Side-chain swaps in a minibinder against UPF0178 protein DDY78_11080

The target was UPF0178 protein DDY78_11080, from the PVC group.

Target sequence: MLTIFIDADACPVKDEIYRVARRYGVRVAVVANAPLRTPPDPLVELVVRPGFGTADDWIAEQAGPADVVVTADIPLAARCLAKGARVLDAKGRPFTESAIGGALATRELMNDLRQSGAVTGGPAPLTPKDRSRFLSKLDEAVNAGRRSDGL

Starting binder sequence: SAEERKKRVARALLQDAKKISNEIEKLLEQGIVNEQLVGKAVFPLRKVLYDAKKVIEELDDKELRRKLAEGIKRRERLVKKWERLKREAEARQ

Modelled complex:
Amino acid sequence: MLTIFIDADACPVKDEIYRVARRYGVRVAVVANAPLRTPPDPLVELVVRPGFGTADDWIAEQAGPADVVVTADIPLAARCLAKGARVLDAKGRPFTESAIGGALATRELMNDLRQSGAVTGGPAPLTPKDRSRFLSKLDEAVNAGRRSDGL
Amino acid sequence: SAEERKKRVARALLQDAKKISNEIEKLLEQGIVNEQLVGKAVFPLRKVLYDAKKVIEELDDKELRRKLAEGIKRRERLVKKWERLKREAEARQ
């Protein structure tokens, strides 16, 4: 059964994910290294794995070809792609095998390093248009996963 | 195939680790060892090496697994070198 895995520490679009999950009746695993609030929804499960890398390990162990993973962590995204899952960031941008194995994925990582060293503060807050794009892309990913699972 | 996906991902993670480690080496060659500059690159290097280890553990191809593991160890040695150089610089204060 299709599950949407949320890397919860970095996810500003949880509410959007819950809406898509309710629409399609798919499960959501909210994965974090510390407890956090989740809606009282039988489709939503909180999974707490404290310690370095254990939440990421749990996601990568569970994720399969029908599933969708939402994360900004490039190495975790790569692991989930190796498992055949679809991976999106909070703006709905997909991570693909070609992007991870190509200059684009590498360039994104190096840009983050340069920005970390040169710029204080995080990325700009998500706009309503960003959230709408994420909803659309997540909807597409869930539908693609449902078609694959229904072979 | 699943094995080919794992190989592509493992190679990509090691390529990213190489690029980060090259930037670290450039800083060290300039005598820069402080946490604010080098540590900011070392943190993501450690993460990508950790995740690369997890992927190569699942490879069936023993030769590729061994080769990539050697690449990981080389970058781990670079991090230890930086830690030593940082300690030495701090002791001179």
């Amino acid at each position: 059964m299709l599950t949407i895995f949320i890397d919860a520490d970095a996810c500003p679009v949880k509410d959007e994910i819950y809406r898509v999950a309710r629409r399609y009746g798919v499960r959501v695993a909210v994965v974090a290294n510390a407890p956090l609030r989740t809606p009282p929804d039988p489709l939503v499960e909180l999974v707490v794995r404290p310690g370095f890398g254990t939440a990421d390990d749990w996601i990568a162990e569970q994720a399969g070809p029908a599933d969708v993973v939402v994360t900004a962590d490039i190495p975790l995204a790569a692991r989930c792609l190796a498992k055949g899952a679809r991976v999106l960031d909070a703006k709905g941008r997909p991570f693909t095998e070609s992007a991870i194995g190509g200059a684009l994925a590498t360039r994104e990582l190096m840009n983050d390093l340069r920005q970390s060293g040169a710029v204080t503060g995080g990325p700009a807050p998500l706009t309503p248009k960003d959230r709408s794009r994420f909803l659309s892309k997540l909807d597409e990913a869930v539908n693609a996963g449902r078609r694959s699972d229904g072979l | 195939s699943a094995e080919e996906r794992k190989k592509r991902v493992a190679r990509a993670l090691l390529q990213d680790a190489k690029k980060i480690s090259n930037e670290i080496e450039k800083l060290l060659e300039q005598g820069i060892v402080n946490e604010q500059l080098v540590g900011k690159a070392v943190f993501p290097l450690r993460k990508v090496l950790y995740d690369a280890k997890k992927v190569i553990e699942e490879l069936d191809d023993k030769e590729l697994r061994r080769k990539l593991a050697e690449g990981i160890k080389r970058r781990e040695r670079l991090v230890k070198k930086w830690e030593r150089l940082k300690r030495e610089a701090e002791a001179r204060q």

All structures and effects on binding described here were computed, not measured.

The first design made the swap Lys54→Tyr in the starting binder, which served as the template, and gave a predicted loss. On the binder's second helix, Lys54 had formed a salt bridge with target Asp57 and rested against target Arg79. A rigid ring may have fitted poorly there, although the variant could not be placed reliably on the target.

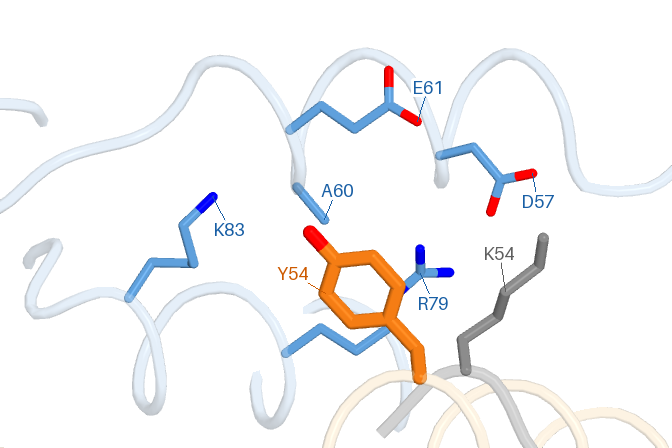
Lys54→Tyr near target Asp57 and Arg79, with the old side chain gray, the new one orange and target residues blue. Only one of the repeated predictions is pictured each time, with dashes for its possible hydrogen bonds; the text follows the consensus of the predictions, so the two can differ.

Combining Val9→Ile, Gln30→Lys and Tyr50→Ile lowered predicted affinity. On the first helix, Val9 had touched target Ala78 and Ala82, while Gln30 had no lasting contact. On the second, Tyr50 had covered target Phe52 and Gly53 and hydrogen-bonded to target Asp57. The new binding mode was uncertain, and no single swap could be blamed.

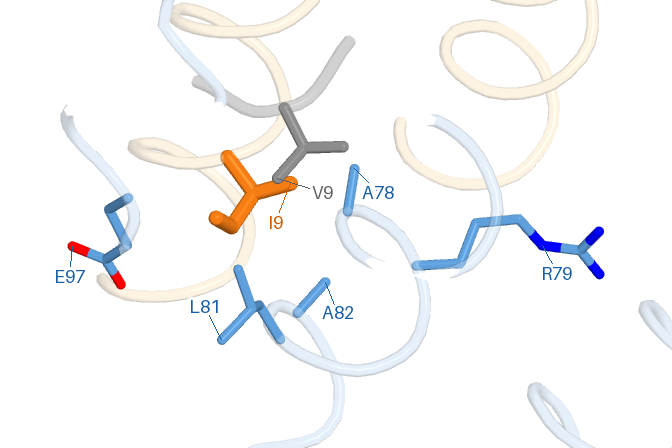
Val9→Ile beside target Ala78, Leu81 and Ala82.

Tyr50→Gln, Asp51→Asn and Lys54→Ile together were predicted to weaken binding. They removed the ring beside target Phe52 and the charges that paired with target Arg79 and Asp57. No dependable complex emerged, perhaps because so many neighboring interactions went at once.

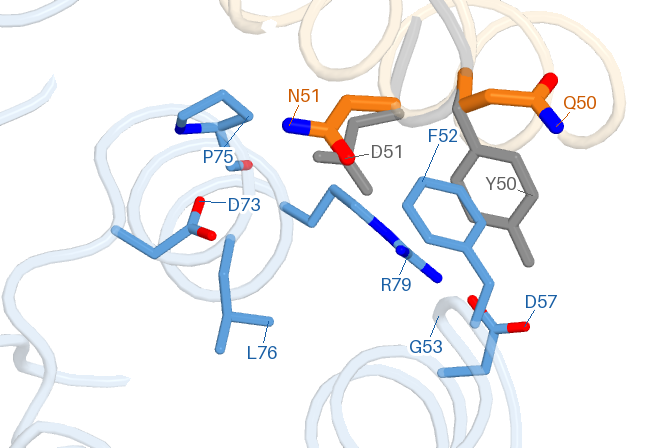
Asp51→Asn and Tyr50→Gln, overlaid on the template's pose near target Phe52, Asp57 and Arg79.

With Ala12→Lys, Ile20→Phe and Lys54→Gln, predicted affinity was lower. Binder Ala12 and Ile20 had met target Ile100 and Leu109, respectively. Larger residues may have crowded these hydrophobic contacts, but position 54 also lost its charge, and the model was too uncertain to separate the effects.

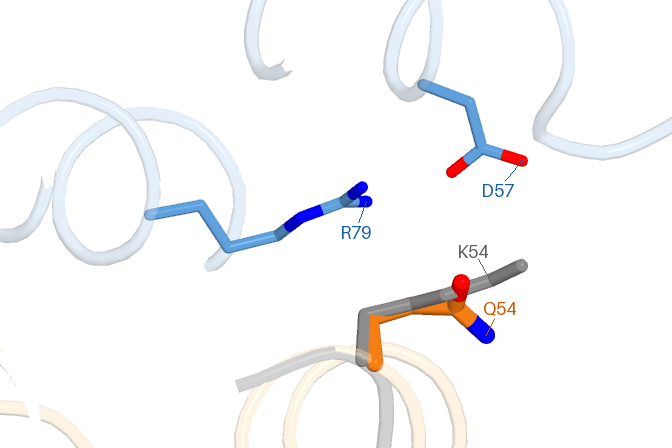
Lys54→Gln, superimposed on the template's pose beside target Asp57 and Arg79.

The pair Glu23→Gln and Tyr50→Arg produced a predicted loss. Binder Glu23 had leaned on target Met110. Arginine at position 50 could in principle have paired with target Asp57, but no reliable arrangement supported that idea.

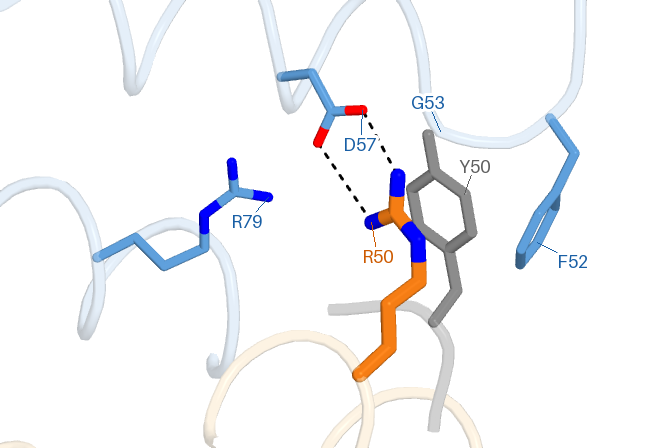
Tyr50→Arg with target Phe52, Asp57 and Arg79.

Lys19→Asn with Pro44→Tyr brought a large predicted gain. Asn19 touched target Thr106, as the lysine had. Pro44 had lacked a stable partner, whereas Tyr44 reached target Pro75 and Leu109. Binder Leu37 and Phe43 also gained contacts, with target Leu113 and Phe52 respectively. Proline interrupts helical hydrogen bonding, so its removal plausibly steadied the second helix, though neither swap was tested alone. This design became the template.

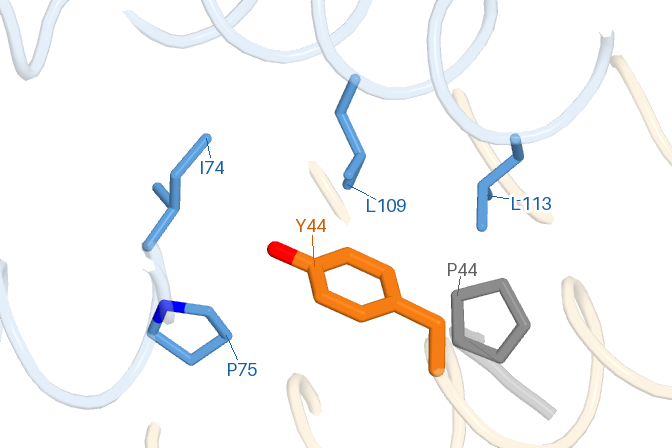
Pro44→Tyr among target Ile74, Pro75, Leu109 and Leu113.

On its own, Asp51→Lys was predicted to weaken binding greatly. The aspartate had formed a salt bridge with target Arg79, despite lying close to target Asp56 and Asp73. The variant had no trustworthy placement, but a long, positive side chain may have crowded the site and repelled that arginine.

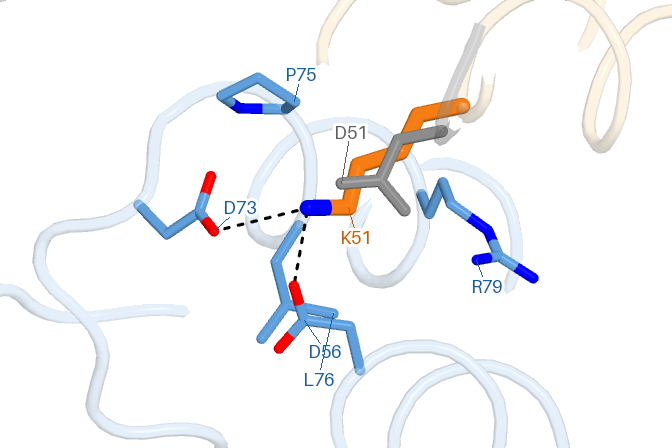
Asp51→Lys near target Asp56, Asp73 and Arg79.

A design carrying Tyr44→Val, Arg46→Val and Lys54→Tyr had much lower predicted affinity. It replaced the ring against target Pro75 and Leu109, the arginine against target Phe52 and the lysine paired with target Asp57. Valine's poor helix-forming tendency may have contributed, but the new contacts were unresolved.

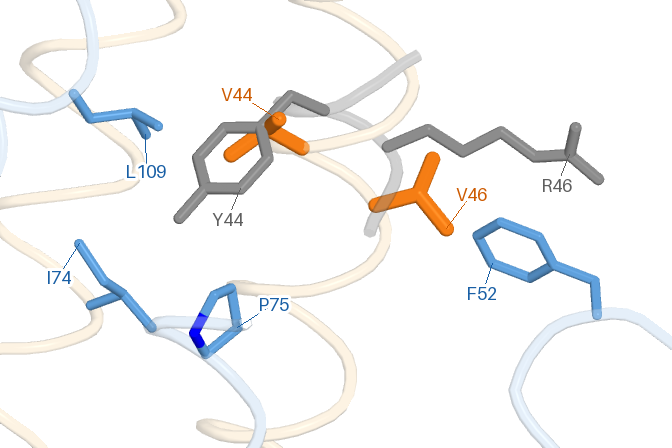
Tyr44→Val and Arg46→Val, laid over the template's pose with target Phe52, Pro75 and Leu109.

Arg5→Glu plus Lys47→Leu caused a large predicted loss. Binder Arg5 had hydrogen-bonded to the backbone of target Leu81 and Ala82 and touched target Glu97, while Lys47 had formed salt bridges with target Asp56 and Asp73. Removing positive charge near these acids was a likely cause, although the binder's position could not be established.

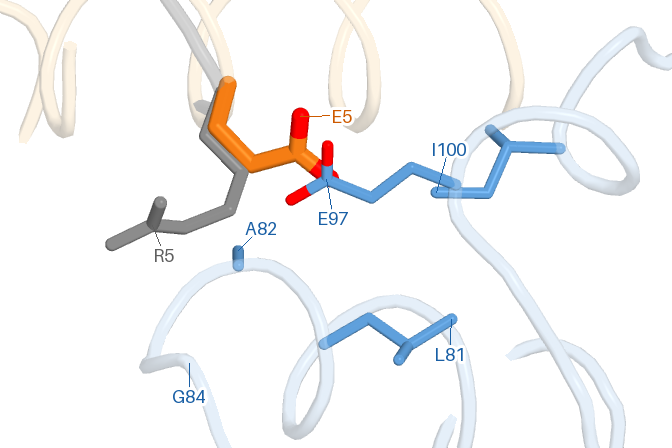
Arg5→Glu, mapped onto the template's pose near target Leu81, Ala82 and Glu97.

The single swap Tyr50→Phe lowered predicted affinity. The ring still lay against target Phe52, Gly53 and Asp57, but the hydrogen bond to that aspartate disappeared. A new contact between binder Ala41 and target Met110 did not compensate, suggesting that the tyrosine hydroxyl mattered.

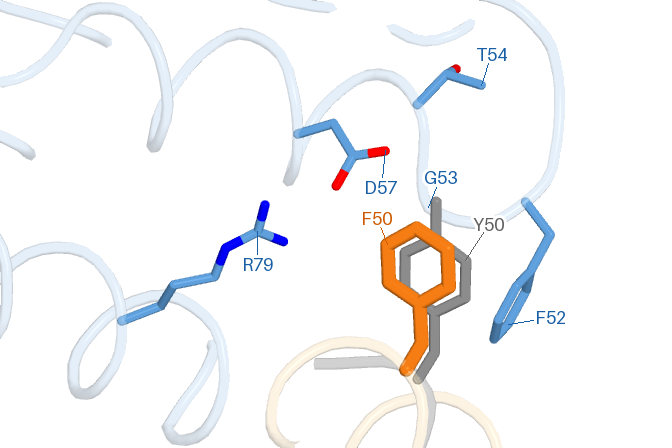
Tyr50→Phe beside target Phe52, Gly53 and Asp57.

Together, Tyr44→Ile, Arg46→Val and Lys47→Val were predicted to weaken binding sharply. The lysine's salt bridges to target Asp56 and Asp73 were no longer possible, and clustered β-branched residues may have destabilized the helix. With no credible complex, both explanations remained tentative.

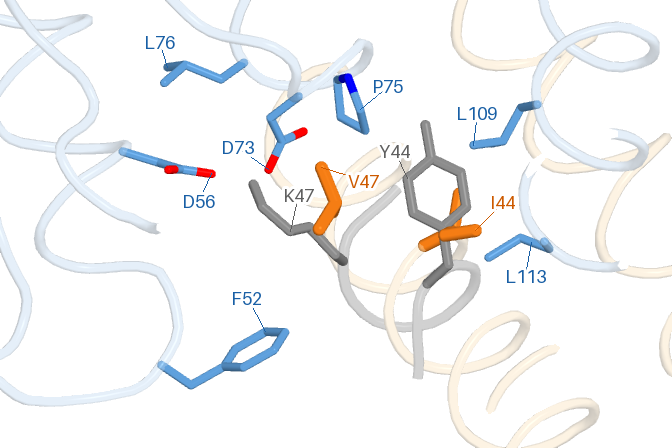
Lys47→Val and Tyr44→Ile, overlaid on the template's pose near target Asp56, Asp73 and Leu109.

Tyr44→Leu left predicted affinity about the same. Leucine kept the contact with target Leu109 but not with target Pro75, which binder Lys47 now touched. Binder Lys40 also reached target Leu113. An aromatic ring therefore seemed unnecessary at position 44, though the template retained tyrosine.

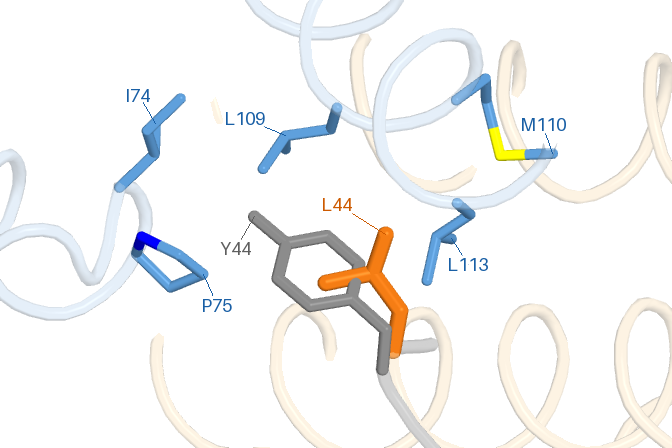
Tyr44→Leu with target Pro75, Leu109 and Leu113.

Arg8→Tyr with Val48→Met made no appreciable difference to predicted binding. Tyr8 exchanged a salt bridge to target Glu97 for packing and a hydrogen bond to that residue's backbone. Met48 touched target Pro75 as valine had, while binder Leu13 lost its contact there. Neither swap was carried forward.

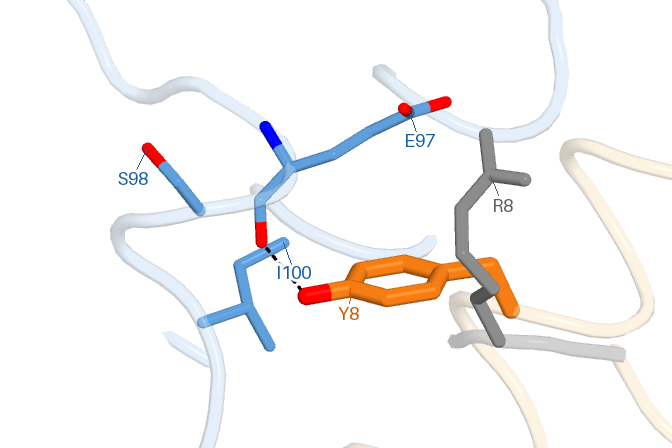
Arg8→Tyr beside target Glu97, Ser98 and Ile100.

The swap Asp16→Tyr yielded a large predicted gain. On the first helix, aspartate had only grazed target Gly102 and Thr106. Tyrosine settled against target Ile74, Ile100 and Ala105, probably covering a hydrophobic patch ill suited to a short, charged residue. Binder Gln15 now met target Gly101, and binder Asn19 hydrogen-bonded to that glycine's backbone. Although binder Lys54 lost its salt bridge to target Asp57, this design became the template.

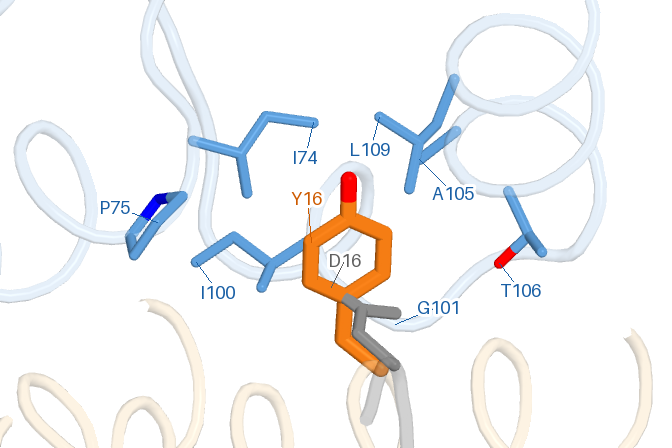
Asp16→Tyr among target Ile74, Ile100, Ala105 and Thr106.

After Tyr44→Lys, Lys47→Leu and Val55→Trp, predicted affinity was far lower. Lys44 retained target Leu109 but lost target Pro75, while Trp55 touched target Arg79 and Ala82. Leu47 made no persistent contact, abandoning the salt bridges to target Asp56 and Asp73. That was plausibly the main cost, although other contacts also vanished, including that of binder Leu13 with target Ala78.

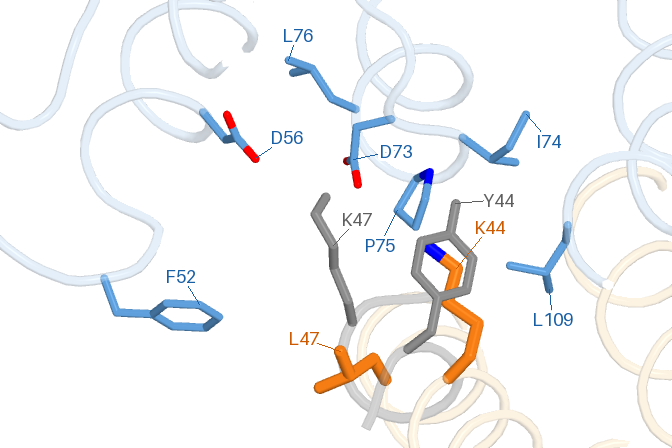
Lys47→Leu and Tyr44→Lys near target Asp56, Asp73, Pro75 and Leu109.

Tyr44→Glu, Lys47→Arg and Asp51→Ala were jointly predicted to strengthen binding. Arg47 preserved the salt bridges to target Asp56 and Asp73. Ala51 gave up the salt bridge to target Arg79 but still touched it and target Pro75, and may have relieved repulsion from target Asp56, Asp57 and Asp73. Glu44 maintained contact with target Pro75 and Leu109, yet brought a like charge near target Asp73, so its contacts did not explain the gain. All three swaps were kept, with their separate contributions unknown.

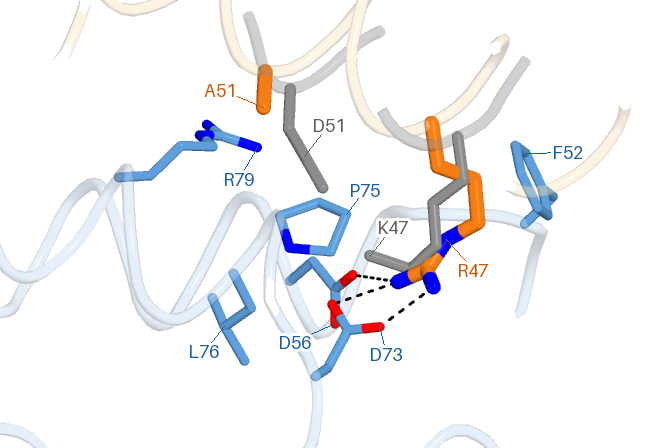
Lys47→Arg and Asp51→Ala with target Asp56, Asp73, Pro75 and Arg79.

This last design was the best overall, with far higher predicted affinity than the starting binder. It carried Asp16→Tyr, Lys19→Asn, Pro44→Glu, Lys47→Arg and Asp51→Ala.

Final binder sequence: SAEERKKRVARALLQYAKNISNEIEKLLEQGIVNEQLVGKAVFELRRVLYAAKKVIEELDDKELRRKLAEGIKRRERLVKKWERLKREAEARQ

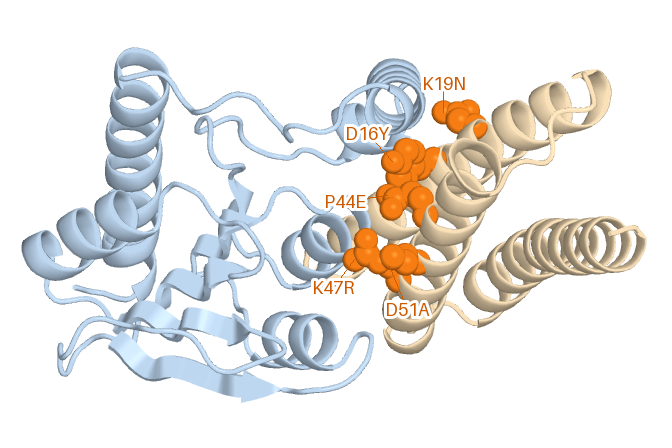
The whole final complex, with the target pale blue, the binder pale orange and side chains that differ from the start as orange spheres.

On the binder's first helix, the predictions favored hydrophobic coverage, above all an aromatic residue at position 16 against target Ile74, Ile100 and Ala105. Small or aliphatic side chains at binder positions 9, 12, 13 and 20 extended that surface, while binder Arg5 bonded to the target backbone.

On the second helix, they favored a positive residue at position 47 for target Asp56 and Asp73, and a tyrosine at position 50 to hydrogen-bond with target Asp57. Position 44 accommodated tyrosine, leucine or, in combination, glutamate, each reaching target Leu109, while a small, neutral residue at position 51 appeared to suit its mostly acidic surroundings. The predictions argued against lysine at binder position 51, phenylalanine at 50 and tyrosine at 54 and, from combined swaps only, against proline or β-branched residues at 44 and aliphatic residues at 47.